# Fitting a nanobody to a Pseudomonas carboxypeptidase regulatory-like domain

This site asks a binder to cover a hydrophobic patch on a set of strands while satisfying the serines, threonines and asparagines around it and accommodating a nearby arginine. The target is a carboxypeptidase regulatory-like domain-containing protein from Pseudomonas. All structures and binding outcomes here are computational judgments, and none is measured.

Target sequence: MKSPKHLFLTLPLIATLAGCMNISGVVRDKPTGNPISSASVTINNVSATTNAMGAYNLTGPFIPSHVIFVNAPGYNIYTKSVGKEQIHDIELVPRQ

Starting nanobody: QVQLQESGGGLVQAGGSLRLSCTTSGFTDGVKIASWFRQAPGEEREFVGAIRWADGYTDYADSVKGRFTISRDNAKNTFYLQMNSLKTEDTAVYYCARLYRIGPGRDQIVWGQGTQVTVSS

In silico complex, binder last:
Amino acid sequence: MKSPKHLFLTLPLIATLAGCMNISGVVRDKPTGNPISSASVTINNVSATTNAMGAYNLTGPFIPSHVIFVNAPGYNIYTKSVGKEQIHDIELVPRQ
Amino acid sequence: QVQLQESGGGLVQAGGSLRLSCTTSGFTDGVKIASWFRQAPGEEREFVGAIRWADGYTDYADSVKGRFTISRDNAKNTFYLQMNSLKTEDTAVYYCARLYRIGPGRDQIVWGQGTQVTVSS
């Protein structure tokens, strides 16, 4: 079993000493609970694609009023405010 | 560079209608989603609705379904929010947003500056 390095945090703008927020979680298909490995998770100009286990991790100067966008082929668009939670587990609804 | 500007906000009586516009200057390829959000004072920004460019799929918040409609005019680099049967709880600053690809595996959200909608009883 190989651990993916996708959880390694890279902070390209180290100058953001305060206000950096780590947002992570798993994206799943709502009807089945199965992970979705094709989802794009975006906050502002920071994005990640979920791995084989549906996991993602984002770090940046996020605030609670920023919005998480999740888009995956075949699914409804998902959005939610960042709020104060650092873990966002996301369920996507299949498009009809 | 890409910029979004909302227009069409204002004061309207409850039960009335209003159409918001979102115009892109410097519109480029790669748009994936165009969306509307709103924010009332002291509240978090709330999703209103969106259209996915690839397939034309639209989705709306439950609170606005059946009253609000998103449409677009590609020739004018503009998309719209038609708001009917307005209620006082629809009072908010309305923002447009676009999610688009800026490179392989890289997406970006661009936000407008907002337009005030006030619904009086």

Numbering is sequential along each chain, not by an antibody scheme. At the start, binder I33, F37, F47 and W111 cover the patch formed by target V67, F69, I77 and T79. CDR2 faces target N71, N76 and R95, and CDR3 runs along target S40 to S47. Each trial modifies the baseline, meaning the best design so far.

## Trial 1: D107→G

With D107→G in CDR3, computed binding goes down. The aspartate hydrogen-bonds to target S40, rests against T42 and bonds through its backbone to S47. The variant cannot be placed reliably, but glycine's flexibility may loosen this stretch of the loop.

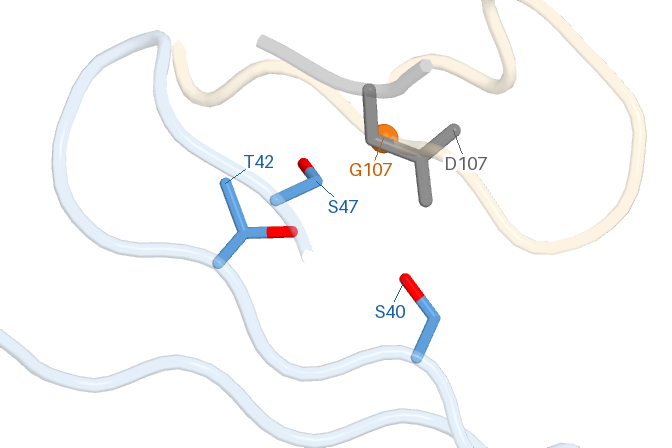
D107→G beside target S40, T42 and S47, with the old side chain gray, the new residue orange and the target residues blue. Throughout, dashed lines are the polar contacts of just the one model drawn; the text follows the consensus of the predictions, so the two can differ.

## Trial 2: Y57→F

Y57→F in CDR2 scores level with the baseline and is not kept. Removing the hydroxyl costs a hydrogen bond to target N76, while the ring still lies against N76 and R95. The ring therefore seems to matter more than the hydroxyl.

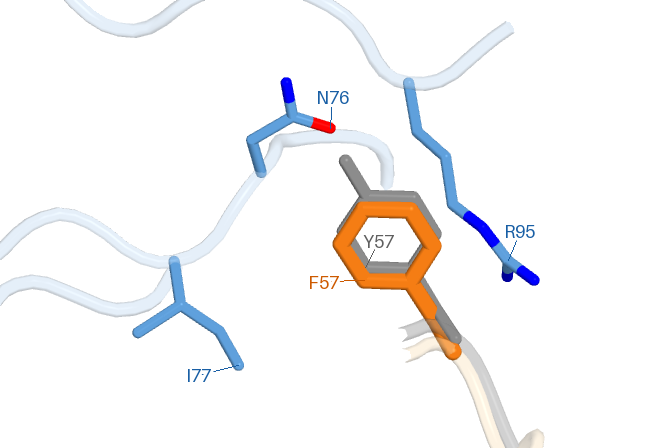
Y57→F with target N76, I77 and R95.

## Trial 3: R52→M/Y57→Q/D107→I

R52→M/Y57→Q/D107→I is predicted to diminish binding. In the baseline, CDR2's R52 hydrogen-bonds to target N71 and the Y75 backbone, which methionine cannot reproduce. The binder also gives up its ring at 57 and carboxylate at 107. With no dependable pose, these losses cannot be separated.

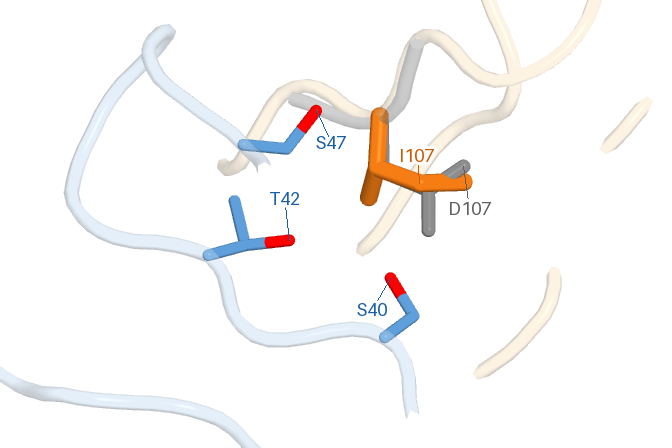
D107→I overlaid on the earlier pose, near target S40, T42 and S47.

## Trial 4: L99→D/D107→L/Q108→Y

The CDR3 combination L99→D/D107→L/Q108→Y scores below the baseline. It puts a charge where leucine meets target T42, a hydrocarbon where aspartate bonds to S40, and a bulky ring beside N45. Any of these could be a mismatch, and the new arrangement is uncertain.

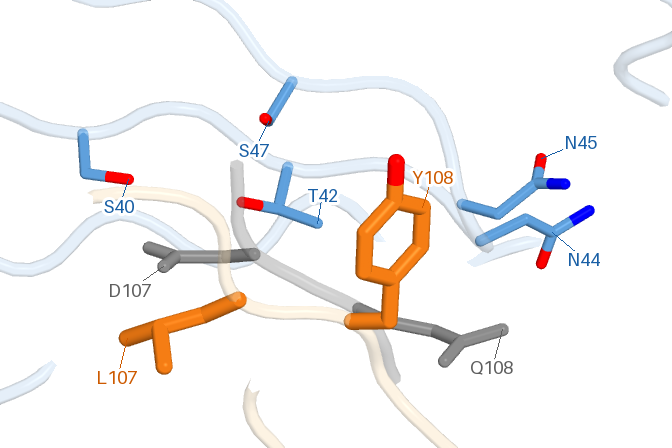
D107→L/Q108→Y overlaid on the earlier pose, with target S40, T42, N45 and S47.

## Trial 5: A50→V/D55→N/D107→R

After A50→V/D55→N/D107→R, computed binding falls. Binder A50 only grazes target I77, whereas D55 forms a salt bridge with R95 that neutral asparagine cannot keep. Arginine at 107 is also much longer than the aspartate facing target S40. Both are plausible costs, though no clear pose emerges.

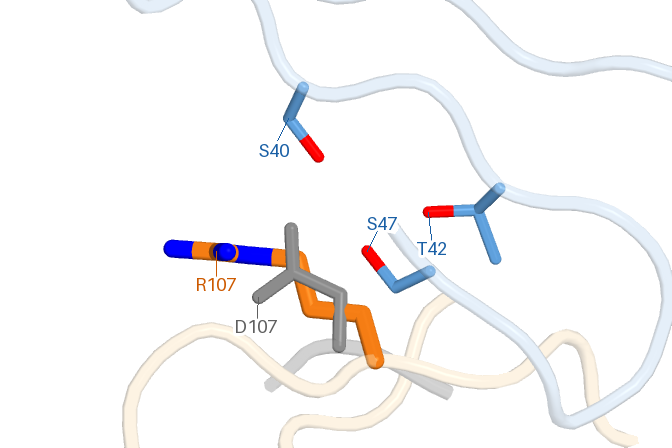
D107→R next to target S40, T42 and S47.

## Trial 6: Q108→A

Q108→A leaves computed binding about the same, so the baseline stays. Alanine still contacts target N45, suggesting that the glutamine amide is dispensable. Elsewhere, binder D59 gains contact with target N76, while binder R52 and I109 lose theirs with I77 and I43, respectively.

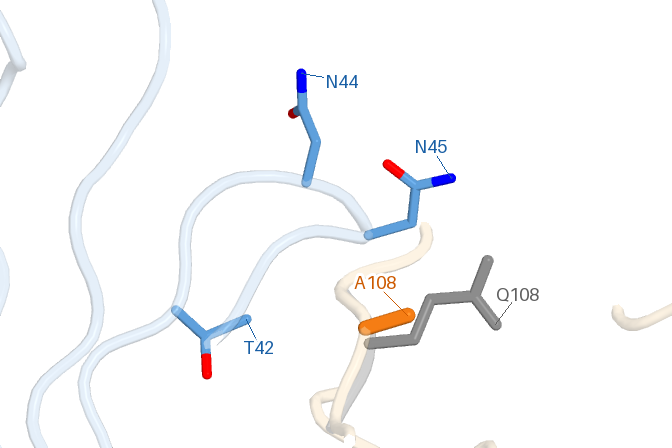
Q108→A with target T42, N44 and N45.

## Trial 7: I33→P/D59→E/R106→E

I33→P/D59→E/R106→E lowers predicted binding. CDR1's I33 sits against target F69, N71 and I77, while binder D59 and R106 are peripheral. Proline could shrink that hydrophobic cover or bend the loop, but the pose is unresolved and the other substitutions may contribute.

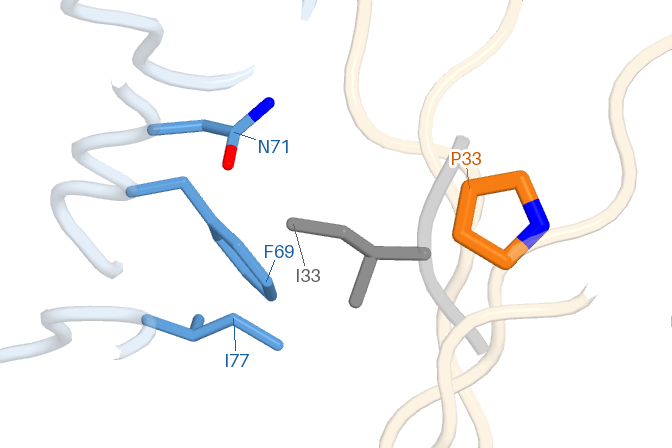
I33→P superimposed on the earlier pose, by target F69, N71 and I77.

## Trial 8: A34→S

For A34→S in CDR1, predicted binding is essentially unchanged, and the substitution is set aside. Neither residue makes a lasting target contact. Neighboring binder S35 loses touch with target F69 at no apparent cost.

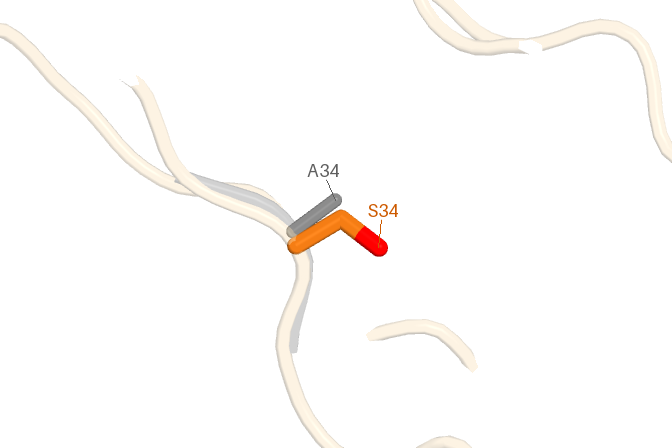
A34→S, with no target residue close enough to draw.

## Trial 9: I33→Q/D55→W/Y57→S

I33→Q/D55→W/Y57→S scores below the baseline. A polar amide replaces the hydrocarbon beside target F69 and I77, and target R95 loses both its salt-bridge partner and the tyrosine ring. The variant has no trustworthy placement, so either region could be responsible.

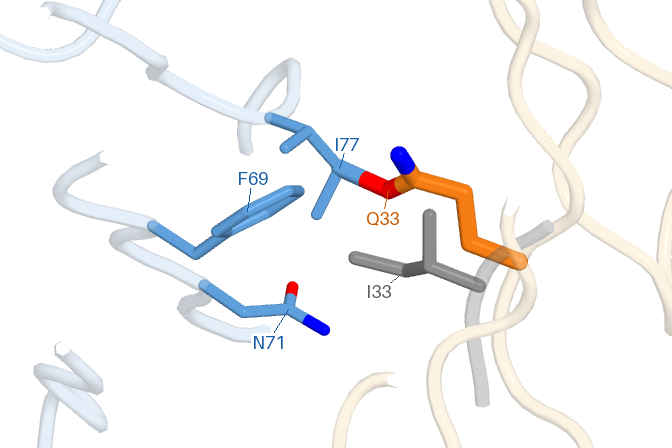
I33→Q alongside target F69, N71 and I77.

## Trial 10: D55→W/R106→S/I109→Y

With D55→W/R106→S/I109→Y, computed binding drops. Binder I109 nestles among target T42, I43, N44 and F69 and pairs backbone to backbone with N44. Tyrosine may be too large there, although the acid facing target R95 is also gone and the new contacts are unclear.

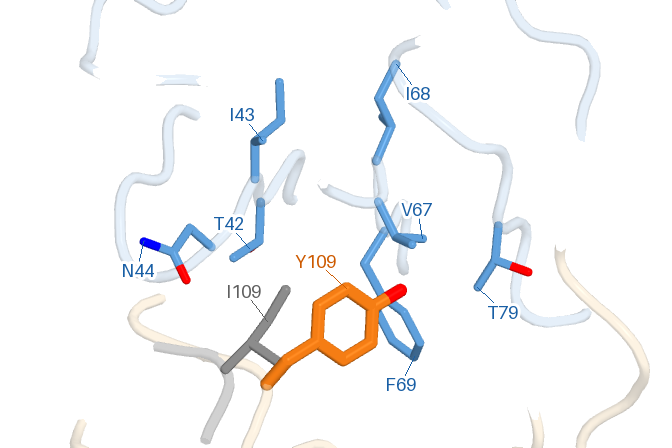
I109→Y among target T42, I43, N44, V67 and F69.

## Trial 11: R106→T/D107→H/I109→R

R106→T/D107→H/I109→R is expected to diminish binding. Histidine replaces the aspartate bonded to target S40, and arginine brings charge to the hydrophobic contact with F69. Burying that charge could be costly, but the modelled pose is too uncertain to tell.

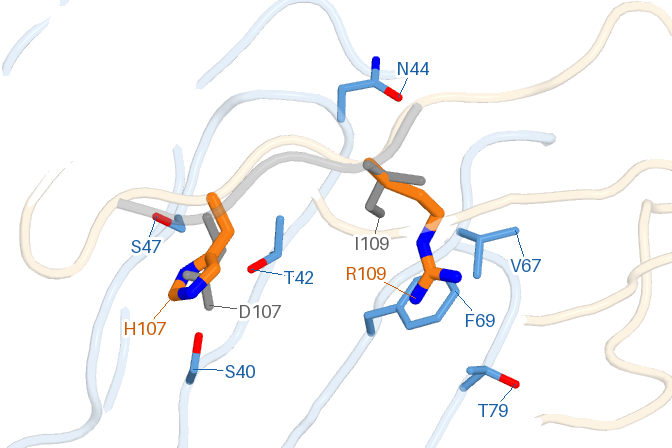
D107→H/I109→R overlaid on the earlier pose, with target S40, T42, N44, S47 and F69.

## Trial 12: D59→S/G105→N/R106→E

Computed binding for D59→S/G105→N/R106→E goes down. Binder G105 bonds through its backbone to target S47, while D59 and R106 only brush the surface. Asparagine or the adjacent charge reversal might reshape CDR3; without a settled pose, the contacts leave the cause open.

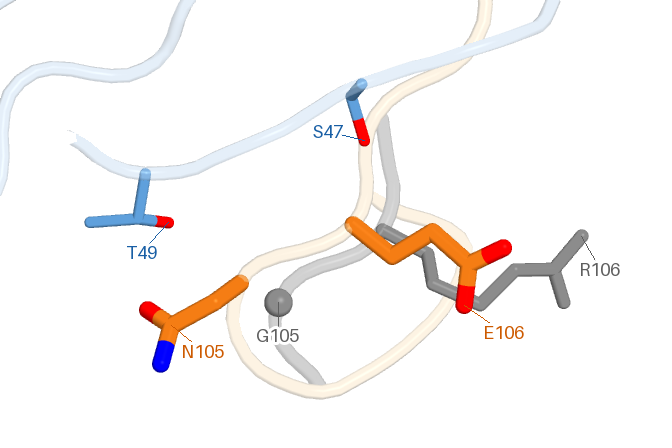
G105→N/R106→E near target S47 and T49.

## Trial 13: K32→H/I33→L/Y57→L

The K32→H/I33→L/Y57→L variant scores below the baseline. Binder K32 scarcely reaches target N71. The leucines change the branching beside target F69 and remove the flat ring against R95, so shape may matter beyond hydrophobicity. Their own contacts cannot be assigned.

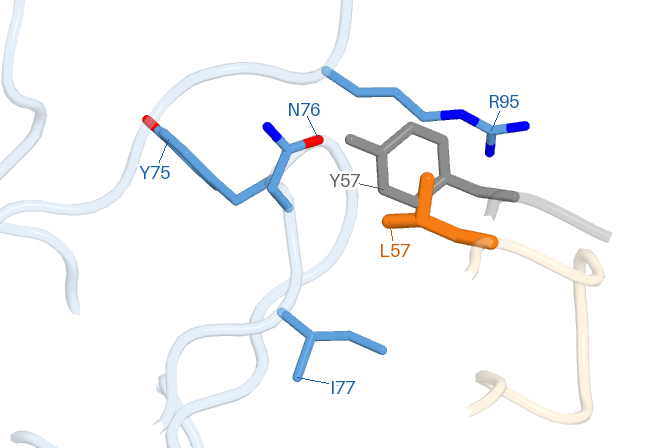
Y57→L with target Y75, N76, I77 and R95.

## Trial 14: K32→Y/A50→D/I109→R

K32→Y/A50→D/I109→R is predicted to weaken binding. Binder K32 and A50 make only marginal contacts, whereas I109 is closely surrounded. New charges near hydrophobic target I77 and F69 may be unfavorable, though no reliable structure confirms this.

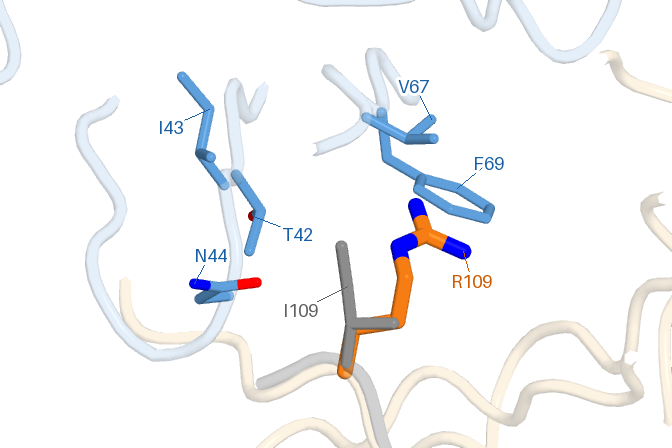
I109→R superimposed on the earlier pose, among target T42, I43, N44, V67 and F69.

## Trial 15: R52→K/G105→A/D107→S

With R52→K/G105→A/D107→S, computed binding goes up sharply, and all three enter the baseline. Lysine keeps arginine's contacts with target N71, Y75 and I77 and adds a hydrogen bond to the A72 backbone, though it remains near positive R95.

Binder A105 and S107 retain their backbone bonds to target S47, but serine lacks aspartate's contacts with S40 and T42. Elsewhere, binder D59 and W111 gain contacts with target N76 and F69, respectively, while binder S35, Y57 and I109 lose some packing. Lysine's added bond or a loop stiffened by alanine could explain the gain, but neither is tested alone.

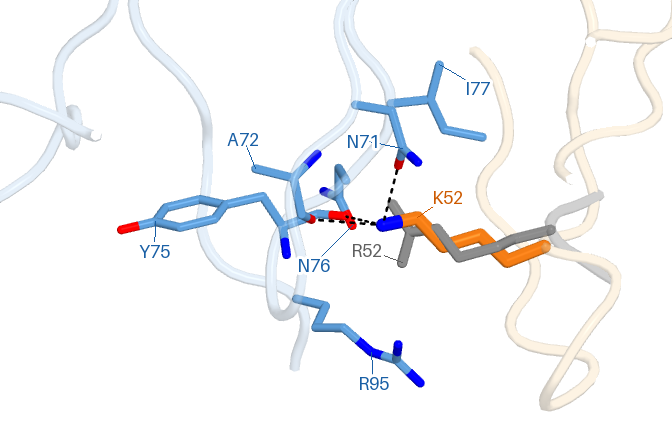
R52→K with target N71, A72, Y75, I77 and R95.

## Trial 16: K32→H/Y57→V/A97→V

K32→H/Y57→V/A97→V scores far below the new baseline. Binder K32 has no stable contact, and A97 just reaches target F69. Valine at 57 cannot match tyrosine's bond to target N76 or its broad face against R95, and valine at 97 might crowd the interface. The pose is indeterminate.

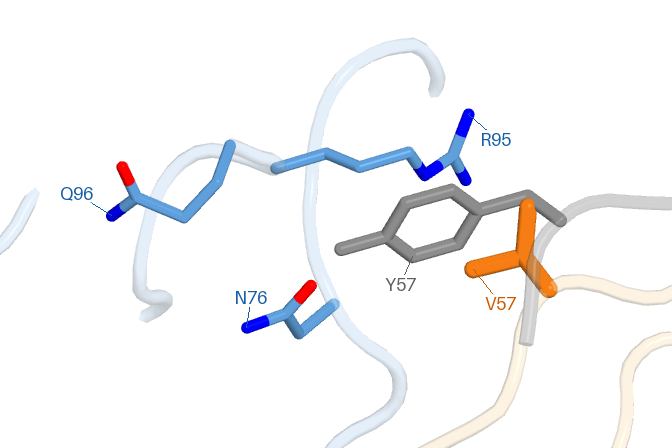
Y57→V beside target N76, R95 and Q96.

## Trial 17: Y57→D

Y57→D is predicted to diminish binding greatly. An acid might seem suited to target R95, yet the variant finds no well-defined pose. Given the earlier tolerance of phenylalanine, this position probably needs an aromatic surface against the arginine more than an opposite charge.

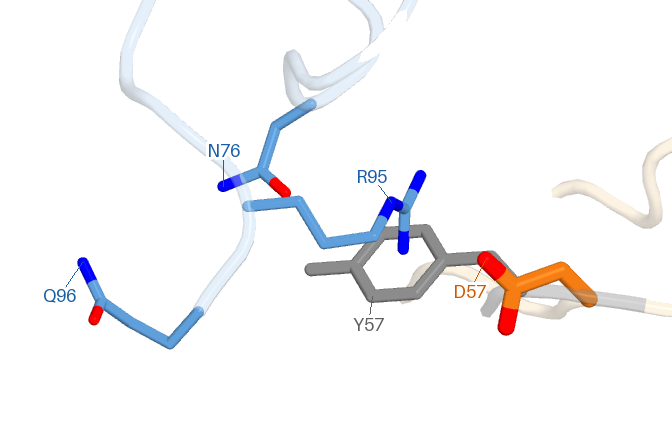
Y57→D with target N76, R95 and Q96.

## Trial 18: K52→Y

K52→Y is predicted to boost binding greatly and joins the baseline. Tyrosine keeps the hydrogen bond to the target Y75 backbone, trades those to N71 and A72 for one to the I77 backbone, and leans on N76. Binder S107 also gains contact with target T42.

The likely benefit is removing a positive charge near target R95 while still bonding to the backbone. Methionine in trial 3 is neutral too, but lacks a hydroxyl and comes with other substitutions.

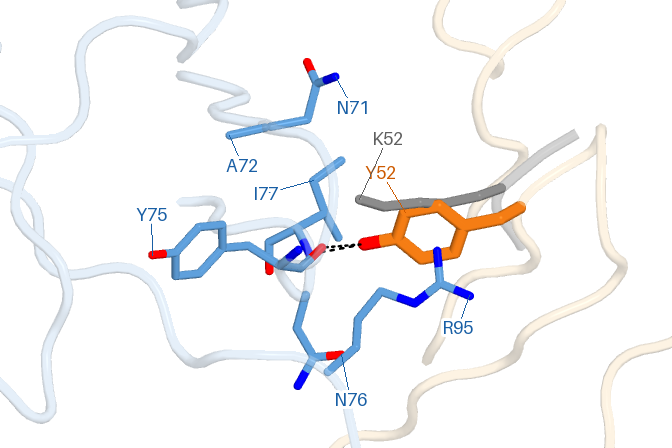
K52→Y among target N71, A72, Y75, N76, I77 and R95.

## Trial 19: A34→S/S107→D/Q108→A

A34→S/S107→D/Q108→A scores above the baseline and is kept. The restored aspartate regains its hydrogen bond to target S40 and holds the backbone bond to S47, though the T42 contact goes. Binder A108 still meets target N45, binder S34 has no steady partner, and binder F37 loses contact with target V67.

The S40 bond is a plausible cause, since the other two substitutions are individually neutral in the starting design. They could behave differently in this background, however.

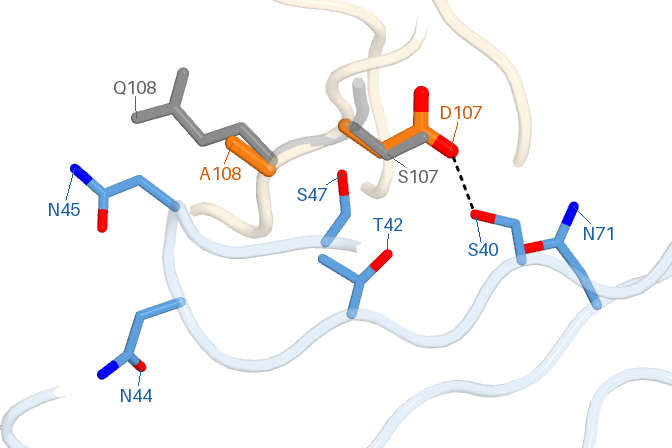
S107→D/Q108→A with target S40, T42, N45 and S47.

## The resulting design

The best design comes from trial 19 and scores far above the start, differing from it by A34→S/R52→Y/G105→A/Q108→A.

Final nanobody: QVQLQESGGGLVQAGGSLRLSCTTSGFTDGVKISSWFRQAPGEEREFVGAIYWADGYTDYADSVKGRFTISRDNAKNTFYLQMNSLKTEDTAVYYCARLYRIGPARDAIVWGQGTQVTVSS

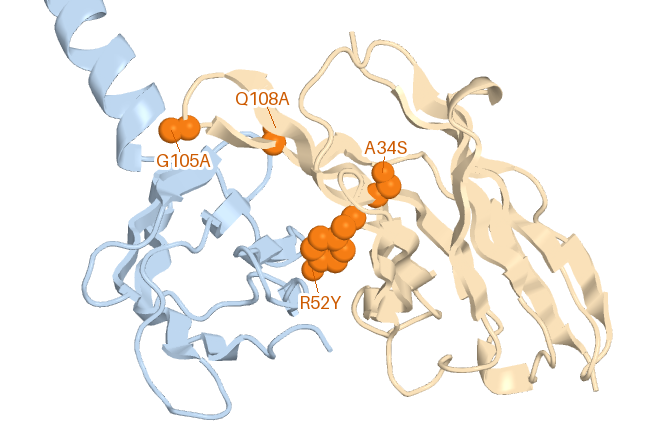
The final complex, with the target pale blue, the binder pale orange and side chains that differ from the start as orange spheres.

## What this target wants from a binder

The predictions favor a hydrophobic center. In the confidently modelled final interface, binder I33, F37, F47, I109 and W111 cover target V67, F69, I77 and T79, while binder L99 meets T42 and N71.

In CDR2, they favor tyrosine at 52 to bond with the target backbone, the clearest gain from a single substitution. Position 57 suits an aromatic ring against target R95, alongside the salt bridge from binder D55.

In CDR3, they favor preserving the backbone bonds from binder 107 and 109 to target S47 and N44. Position 107 suits a short polar side chain, with aspartate also reaching target S40, and alanine is accommodated at 105 and 108.

The predictions argue most directly against glycine at 107, aspartate at 57 and keeping lysine in place of tyrosine at 52. Bulky residues at 107 and replacements for binder I33, D55 or I109 also look unfavorable, although that evidence comes only from combined substitutions.